A minibinder for an alphaproteobacterial metallophosphoesterase family protein

The surface this binder covers is a patch of strands and neighbouring loops near the C-terminal end of the target, a metallophosphoesterase family protein from Alphaproteobacteria. The target sequence may represent just one domain. The 63-residue binder meets it mainly through its first strand, the loop that follows and its second helix.

Target sequence: MLIGLVSDIHGNTAALSHALDLLQEAQMLVCLGDSINQHRFSNETVRLLRERTVLTIWGNHEAAFFSGVASGRSLPPWVDRDLSSWLEQCPLTIEQDMGGRRVLIVHSTALDPLGDYVAGEGPKFQSHFGGTRADIILCGHTHLPGVRRTSDGTVVINPGSVGEGRPSETGFIASCALLETAGADVRFFEFMH

Starting binder: MIKRRQAVFQNKKDILTIIITLMSGEVFSLSQELSEKVLQNAGLRYREWRELQKKLLRIIAAR

This is the structural model for those sequences.
């Protein structure tokens, strides 16, 4: 099964649109959180995710935004109420069979879905991603594209950031990924902002 | 001019392939089996990805 992966969009609708064009072979689209910037809710980003039927989870920015609303902060006047409600109803995590593989979808780590950055494969990586029943874990948050493996054989995939990317001499290198679930094979697409 | 830059990781084979498509439509690729040392420490790290990409870019530039 071919799954298109985007993450850490941070309200960059143009970058999201470009990533989705690169992922046109995908049978399913998944966003791994941080779709918005918590201080600048982007209606256009959320509209595009909904329009394209992207299976979307929360990241830290969604948690922060909706925590403020729950604490009595008025919804900012430019924010579309239907788009805000759609994003608010998105789950924090998803655990689902996809193409015959058990897939866990989290923004940060399996142990702590909104937790700290865990970039390596040391003991912290193993404790945060190991010991699950998942064949594949999809995550974002670090903006580091790559494929890692737990000692118990789980494949951990990060597509990198669509909206912010990694610093380079000429700007930021953004990325998204296409996952083939049967082998856990991954195709990364790089693009410049 | 480069149209597209891709990295393909064949997980079961531990093979990384860099693919560069030019605006002309020409496609260039370079494959590398990841070493046991790389796999033991970090799986597919961004550094290995960048190093293989640099090699392919030099090959394209030499044409």
């Amino acid at each position: 099964m071919l799954i298109g992966l985007v993450s850490d969009i941070h309200g960059n609708t143009a970058a999201l649109s470009h990533a989705l064009d690169l992922l046109q072979e995908a049978q399913m689209l998944v966003c791994l959180g941080d779709s918005i910037n918590q201080h600048r809710f982007s209606n256009e980003t959320v509209r595009l995710l909904r329009e394209r039927t992207v299976l979307t989870i929360w990241g830290n920015h969604e948690a922060a935004f909706f925590s403020g609303v729950a604490s009595g902060r008025s919804l900012p006047p430019w924010v579309d109420r239907d788009l805000s409600s759609w994003l608010e109803q998105c789950p924090l995590t998803i655990e689902q069979d996809m193409g015959g593989r058990r897939v866990l979808i989290v923004h940060s780590t399996a142990l702590d879905p909104l937790g700290d950055y865990v970039a390596g494969e040391g003991p912290k990586f193993q404790s945060h991603f190991g010991g699950t029943r998942a064949d594949i874990i999809l995550c974002g948050h670090t903006h580091l594209p790559g494929v890692r493996r737990t000692s118990d054989g789980t494949v951990v995939i990060n597509p990198g950031s669509v909206g912010e990317g990694r610093p380079s001499e000429t700007g930021f290198i953004a990325s998204c990924a296409l996952l083939e679930t049967a082998g856990a094979d991954v195709r990364f697409f790089e693009f410049m902002h | 001019m480069i149209k597209r830059r891709q990295a393909v990781f064949q997980n079961k084979k531990d093979i990384l392939t860099i693919i560069i498509t030019l605006m002309s439509g020409e496609v260039f690729s370079l494959s590398q089996e990841l070493s046991e040392k790389v796999l033991q420490n970090a799986g597919l790290r961004y550094r290995e990805w960048r190093e293989l990409q640099k090699k392919l870019l030099r090959i394209i530039a030499a044409r």

All structures and binding effects here are predicted by computation, not measured in a laboratory. Each step makes one or more replacements in the baseline, the best design so far, and is compared with it.

Does N11S reduce the binder's affinity for the target? Yes, predicted affinity decreases. In the loop after the binder's first strand, N11 hydrogen bonds to the target's R149 and the backbone of G183. The shorter serine keeps the backbone bonds to R149 and D185 but trades those side-chain bonds for one to the backbone of A184. The binder's Y46 also loses its hydrogen bond to the target's E190. These losses may explain the decline, and the starting design remains the baseline.

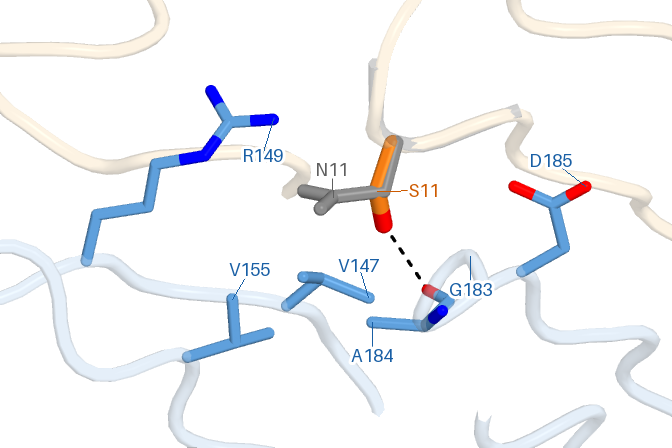
N11S near the target's R149, G183, A184 and D185, with the old side chain in gray, the new one in orange and target residues in blue. Only one of the repeated predictions is pictured each time, with dashes for its possible hydrogen bonds; the discussion ignores those that don't recur across predictions.

Could R4M+Y46F+R50W cost the binder some of its grip on the target? Yes, the predicted grip loosens sharply, and no reliable bound structure emerges. In the baseline, the binder's R4 rests against the target's F189, while Y46 and R50 in the second helix make a hydrogen bond and a salt bridge to the target's E190. Phenylalanine lacks the hydroxyl and tryptophan lacks the charge, so E190 may be left short of partners. The share of each replacement is unknown, and none is kept.

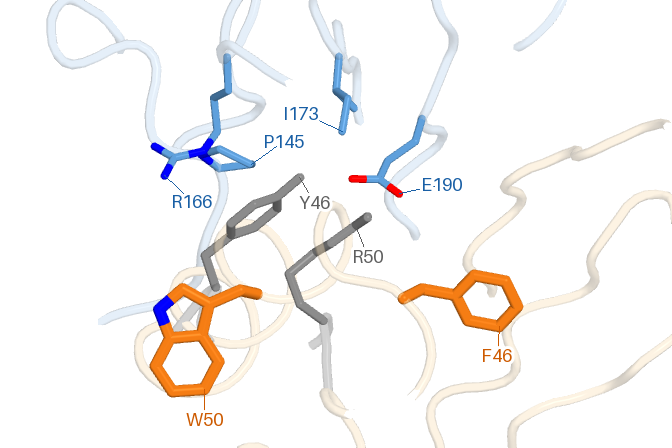
Y46F and R50W laid onto the baseline pose, near the target's P145, R166, I173 and E190.

Is the Q6N+F9Y+N11H variant predicted to bind the target more strongly? No, it appears to bind far more weakly and is dropped. On the binder's first strand, shortening Q6 to asparagine removes a hydrogen bond to the target's R187, while Y9 adds one to R149. In the loop, H11 gives up the bond to the target's G183 and packs against V155. The binder's R4 also leaves the target's F189. This mix of gains and losses does not readily explain so large a fall.

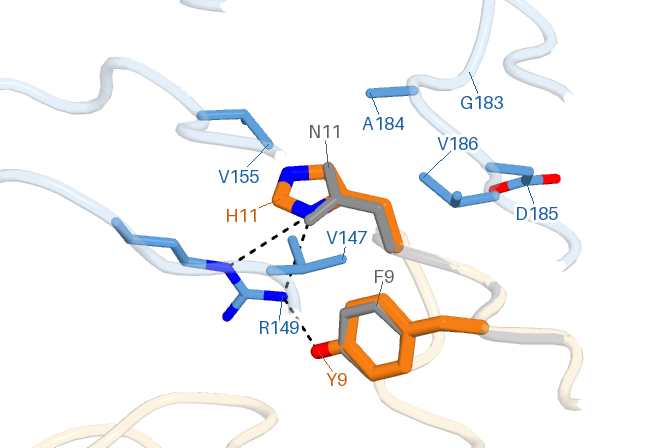
N11H and F9Y near the target's V147, R149, V155 and G183.

Does the Q6E+F9L+L39I variant retain less affinity for the target than the baseline? Yes, it is expected to retain less, so the baseline stands. The binder's E6 turns a hydrogen bond with the target's R187 into a salt bridge. L9 keeps phenylalanine's contacts with the target's V147 and V186, and position 39 in the first helix only grazes R149 with either side chain. The binder's A42 even gains a backbone bond to R149. Leucine may cover V147 less well than a ring does, but the contacts show no clear cause.

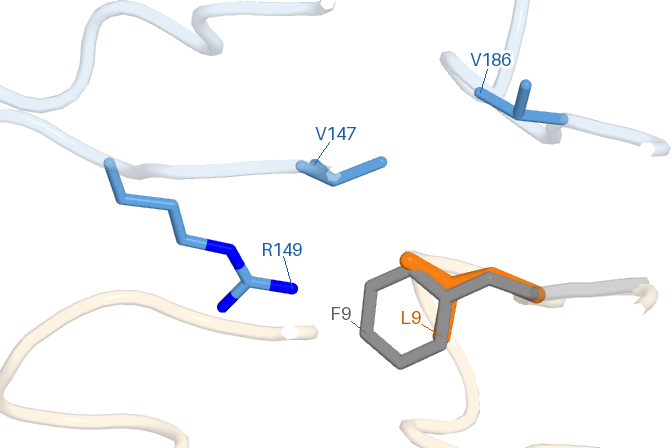
F9L near the target's V147, R149 and V186.

Which word fits the predicted binding of A7M+R50K+Q53Y, stronger or weaker? Weaker. On the binder's strand, M7 bonds to and packs against the target's F188 as alanine does, and in the helix Y53 preserves glutamine's hydrogen bond to the target's E190. However, K50 finds no lasting partner in this variant, and the binder's Y46 lets go of E190 too. Thinner support for that glutamate is a plausible cause, and the replacements are discarded.

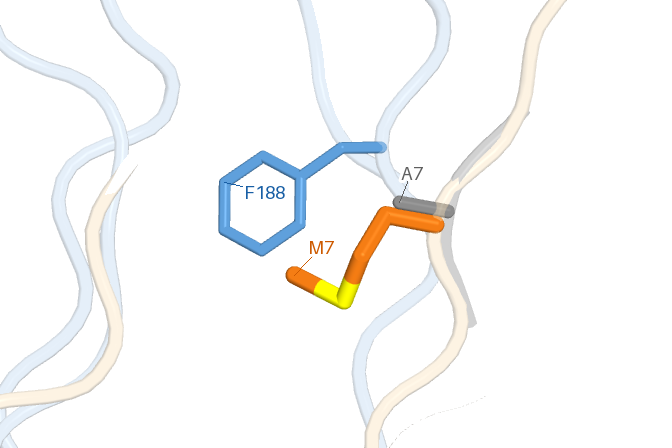
A7M beside the target's F188.

Does Q6E+N11S+R50K reduce the binder's affinity for the target? No, computed affinity increases, and this variant becomes the baseline. The binder's E6 forms a salt bridge with the target's R187, S11 bonds to the backbone of A184, and this time K50 keeps the salt bridge to E190. The binder's R45 also settles against the target's E121, while R4 leaves F189. Having a charged partner for both R187 and E190 may help. Yet each replacement has already appeared in a less favorable variant, N11S on its own, so the gain can be assigned only to the combination.

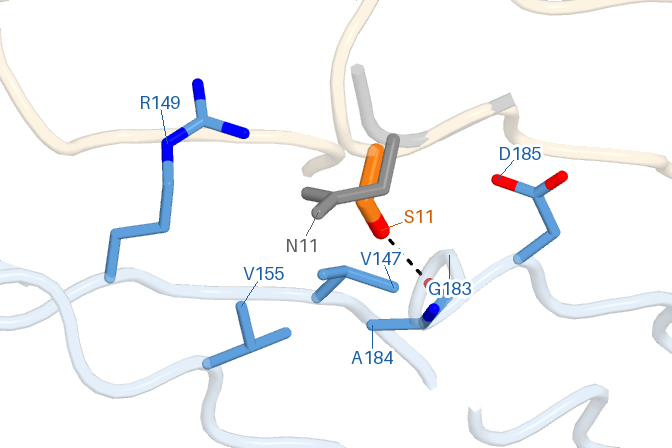
N11S near the target's R149, G183, A184 and D185.

Could R4I cost the binder some of its grip on the target? Yes, the modelled grip loosens drastically, with no dependable placement of the binder. R4, near the start of the first strand, only brushes the target's L22 in the baseline, so its contacts do not explain the result. Its charge or its long, flexible side chain may matter to the strand in some indirect way. Arginine stays.

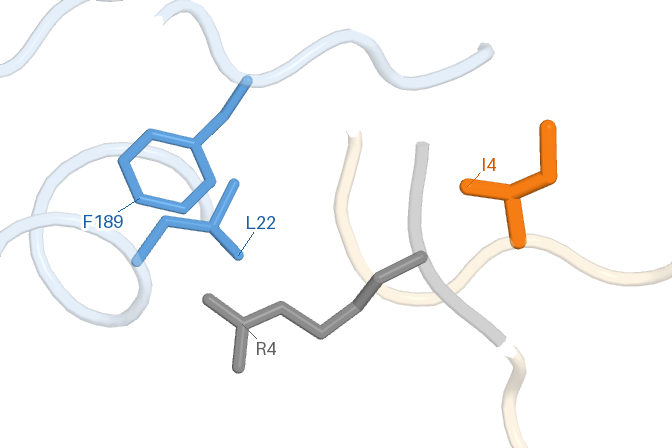
R4I laid onto the baseline pose, near the target's L22 and F189.

Is the R4Y+L44I+Q53K variant predicted to bind the target more strongly? No, it appears to bind much more weakly, and its position on the target is uncertain. In the baseline's second helix, L44 makes a backbone bond to the target's V147 and packs against V147 and F188, while Q53 hydrogen bonds to E190. Isoleucine branches close to the backbone and may fit poorly there. But the binder also loses R4, whose replacement alone is damaging in the previous step, so the helix changes cannot be judged. All three are set aside.

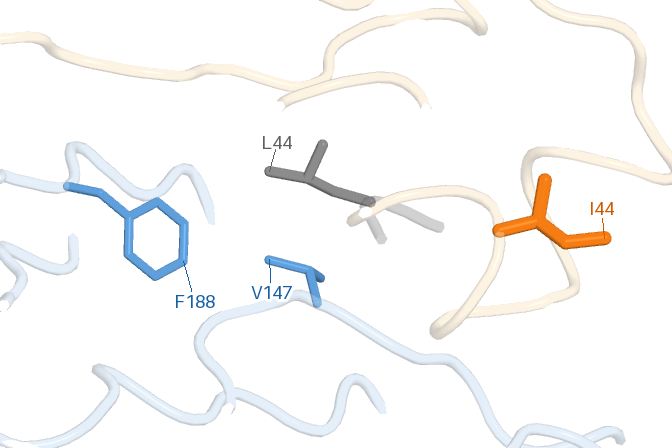
L44I laid onto the baseline pose, near the target's V147 and F188.

Does the N41S variant retain less affinity for the target than the baseline? No, it is predicted to retain about the same. N41, in the loop before the binder's second helix, has only slight contact with the target's R149. Serine gains a hydrogen bond to the backbone of the target's E121 and a backbone bond with R149. New hydrogen bonds often just replace bonds to water, which may be why these bring no clear benefit. The baseline is unchanged.

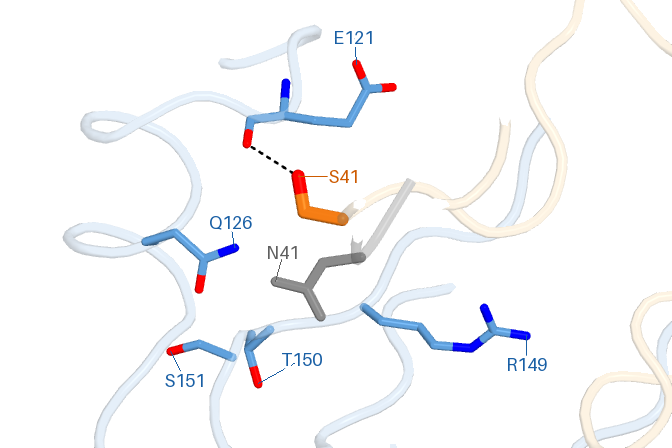
N41S near the target's E121, Q126 and R149.

Is the expected binding of R4Q+E6Y+F9I stronger or weaker? Far weaker, with no trustworthy bound arrangement. All three replacements lie on the binder's first strand. Tyrosine cannot make E6's salt bridge with the target's R187, and isoleucine removes the ring that F9 lays against the target's V147. Either could matter, but R4 is again missing, which might suffice by itself. None is carried forward.

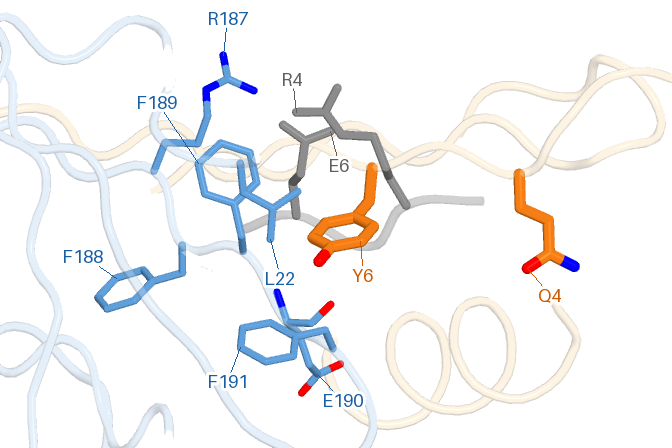
E6Y and R4Q laid onto the baseline pose, near the target's L22, R187 and F189.

Does R45F reduce the binder's affinity for the target? No, modelled affinity increases, and the variant becomes the baseline. R45 in the binder's second helix lies against the target's E121, whereas phenylalanine packs on G146 and V147. Glycine leaves the backbone exposed and valine is nonpolar, so a flat ring probably suits this spot. The neighbouring contacts shift too: the binder's L44 loses its hold on V147, L39 gains a backbone bond to the target's R149, and A42 packs against R148. Here the gain traces to a single replacement.

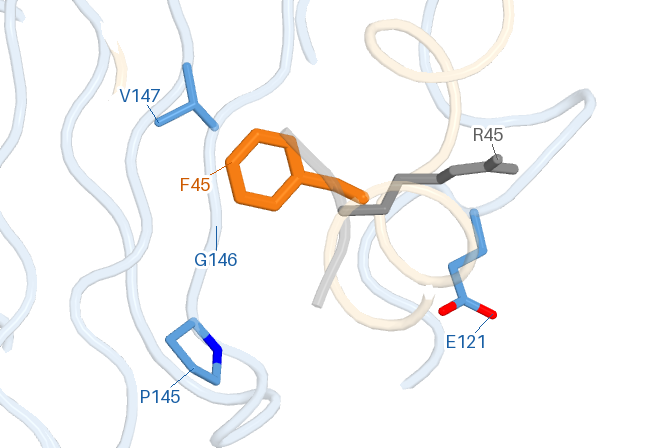
R45F near the target's E121, P145, G146 and V147.

Could A42V cost the binder some of its grip on the target? No, the predicted grip stays about as before. In the binder's second helix, valine packs against the target's L144 and R148 just as alanine does, and the binder's F45 gains a contact with the target's F188. The site seems to have room for a little more bulk without rewarding it, so the baseline keeps alanine.

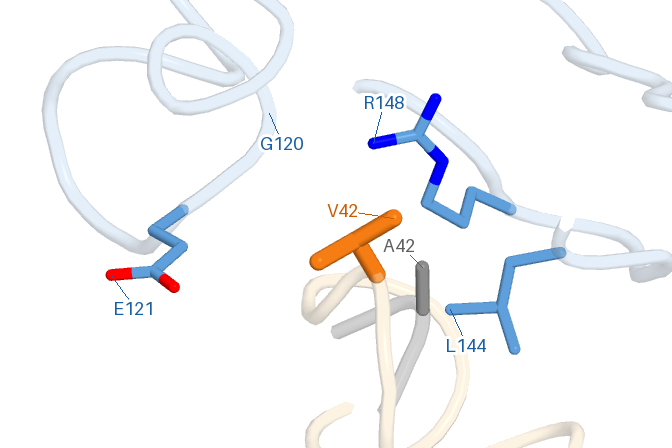
A42V near the target's E121, L144 and R148.

Is the G43A variant predicted to bind the target more strongly? No, it appears comparable and is not adopted. Alanine generally favors a helix more than glycine does, but this position in the binder's second helix only skims the target's L144 with either residue. The added methyl group apparently has little to work with.

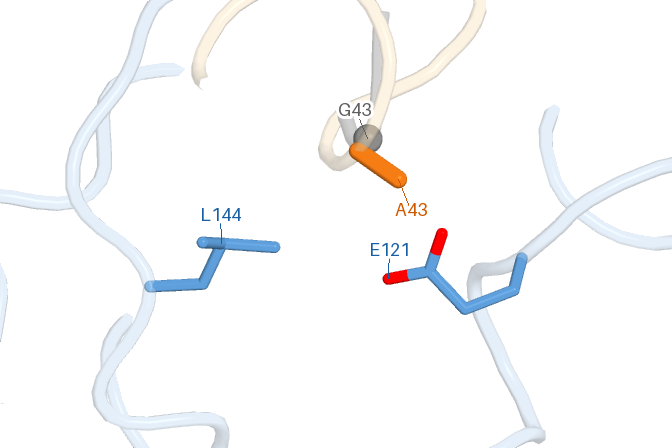
G43A near the target's E121 and L144.

Does the A7G+K12V+A42D variant retain less affinity for the target than the baseline? Yes, it is computed to retain far less, and no convincing complex forms. Valine removes the binder's K12 charge from beside the target's like-charged R101, which in principle should help. But glycine takes away the methyl group that A7 packs on the target's F188 and may loosen the strand, while D42 puts a charge where alanine meets the target's L144 and R148. These effects cannot be separated, and the baseline holds.

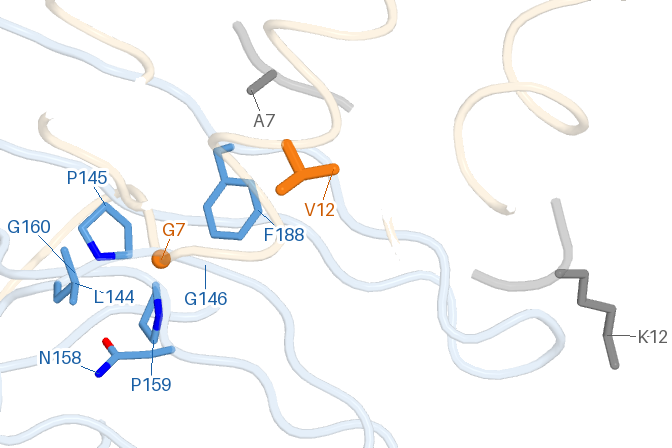
A7G and K12V laid onto the baseline pose, with the target's L144, P145, G146 and F188 among the residues drawn.

Stronger or weaker, which describes the predicted binding of E6D+F45V+K50I? Weaker, so it is not kept. The binder's D6 still forms a salt bridge with the target's R187. However, the small V45 hardly reaches the target's G146 and V147, and uncharged I50 loses the salt bridge to E190. The binder's S11 also drops its backbone bond to R149, and R4 comes near the like-charged R187 as K12 moves away from R101. Losing the ring and the lysine probably contributes, though neither is tested alone.

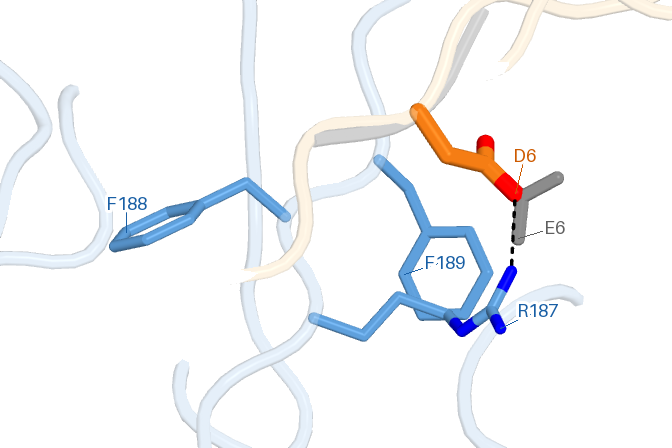
E6D near the target's R187, F188 and F189.

Does V8I reduce the binder's affinity for the target? No, predicted affinity seems steady. Both valine and isoleucine suit a strand, and both pack against the target's R187 from this position on the binder. The extra carbon finds no new partner, and valine stays.

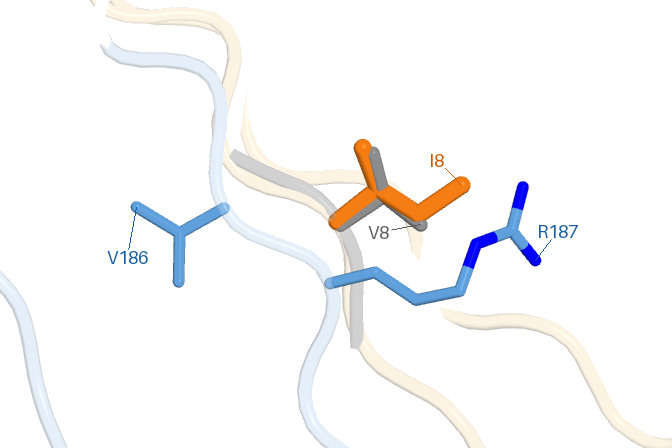
V8I near the target's V186 and R187.

The best design overall carries Q6E+N11S+R45F+K50 in place of the original residues, the last of these coming from R50K. It is predicted to bind far better than the starting design, with a confidently modelled interface.

Final binder: MIKRREAVFQSKKDILTIIITLMSGEVFSLSQELSEKVLQNAGLFYREWKELQKKLLRIIAAR

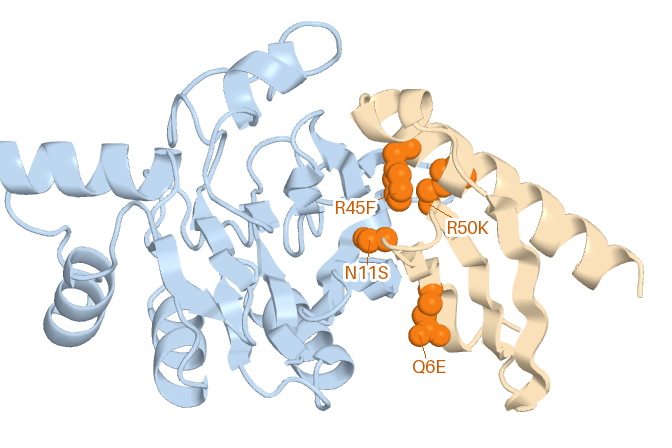
The whole final complex, with the target in pale blue, the binder in pale orange and the side chains that differ from the start as orange spheres.

What does this target want from a binder? The predictions favor a strand that pairs through the backbone of binder positions 5, 7 and 9 with the target's E190, F188 and V186. Along it, the best design has an acidic residue at 6 for the target's R187, alanine at 7 against F188, a branched nonpolar residue at 8 and phenylalanine at 9 against V147. The binder's D14 and E36 form salt bridges with the target's R149. Serine at 11 is favored only in combination with E6 and K50.

In the second helix, the predictions favor an aromatic ring at 45 over the target's G146 and V147, with the binder's Y46 and W49 covering the target's P145. Alanine or valine serves at 42, while a positive charge at 50 and a hydrogen bond donor at 53 partner the target's E190.

The predictions argue against replacing the binder's R4, since every variant without it fares far worse despite its sparse contacts. Less firmly, because these changes come only in groups, they argue against glycine at 7, aspartate at 42, a small side chain at 45 and an uncharged one at 50.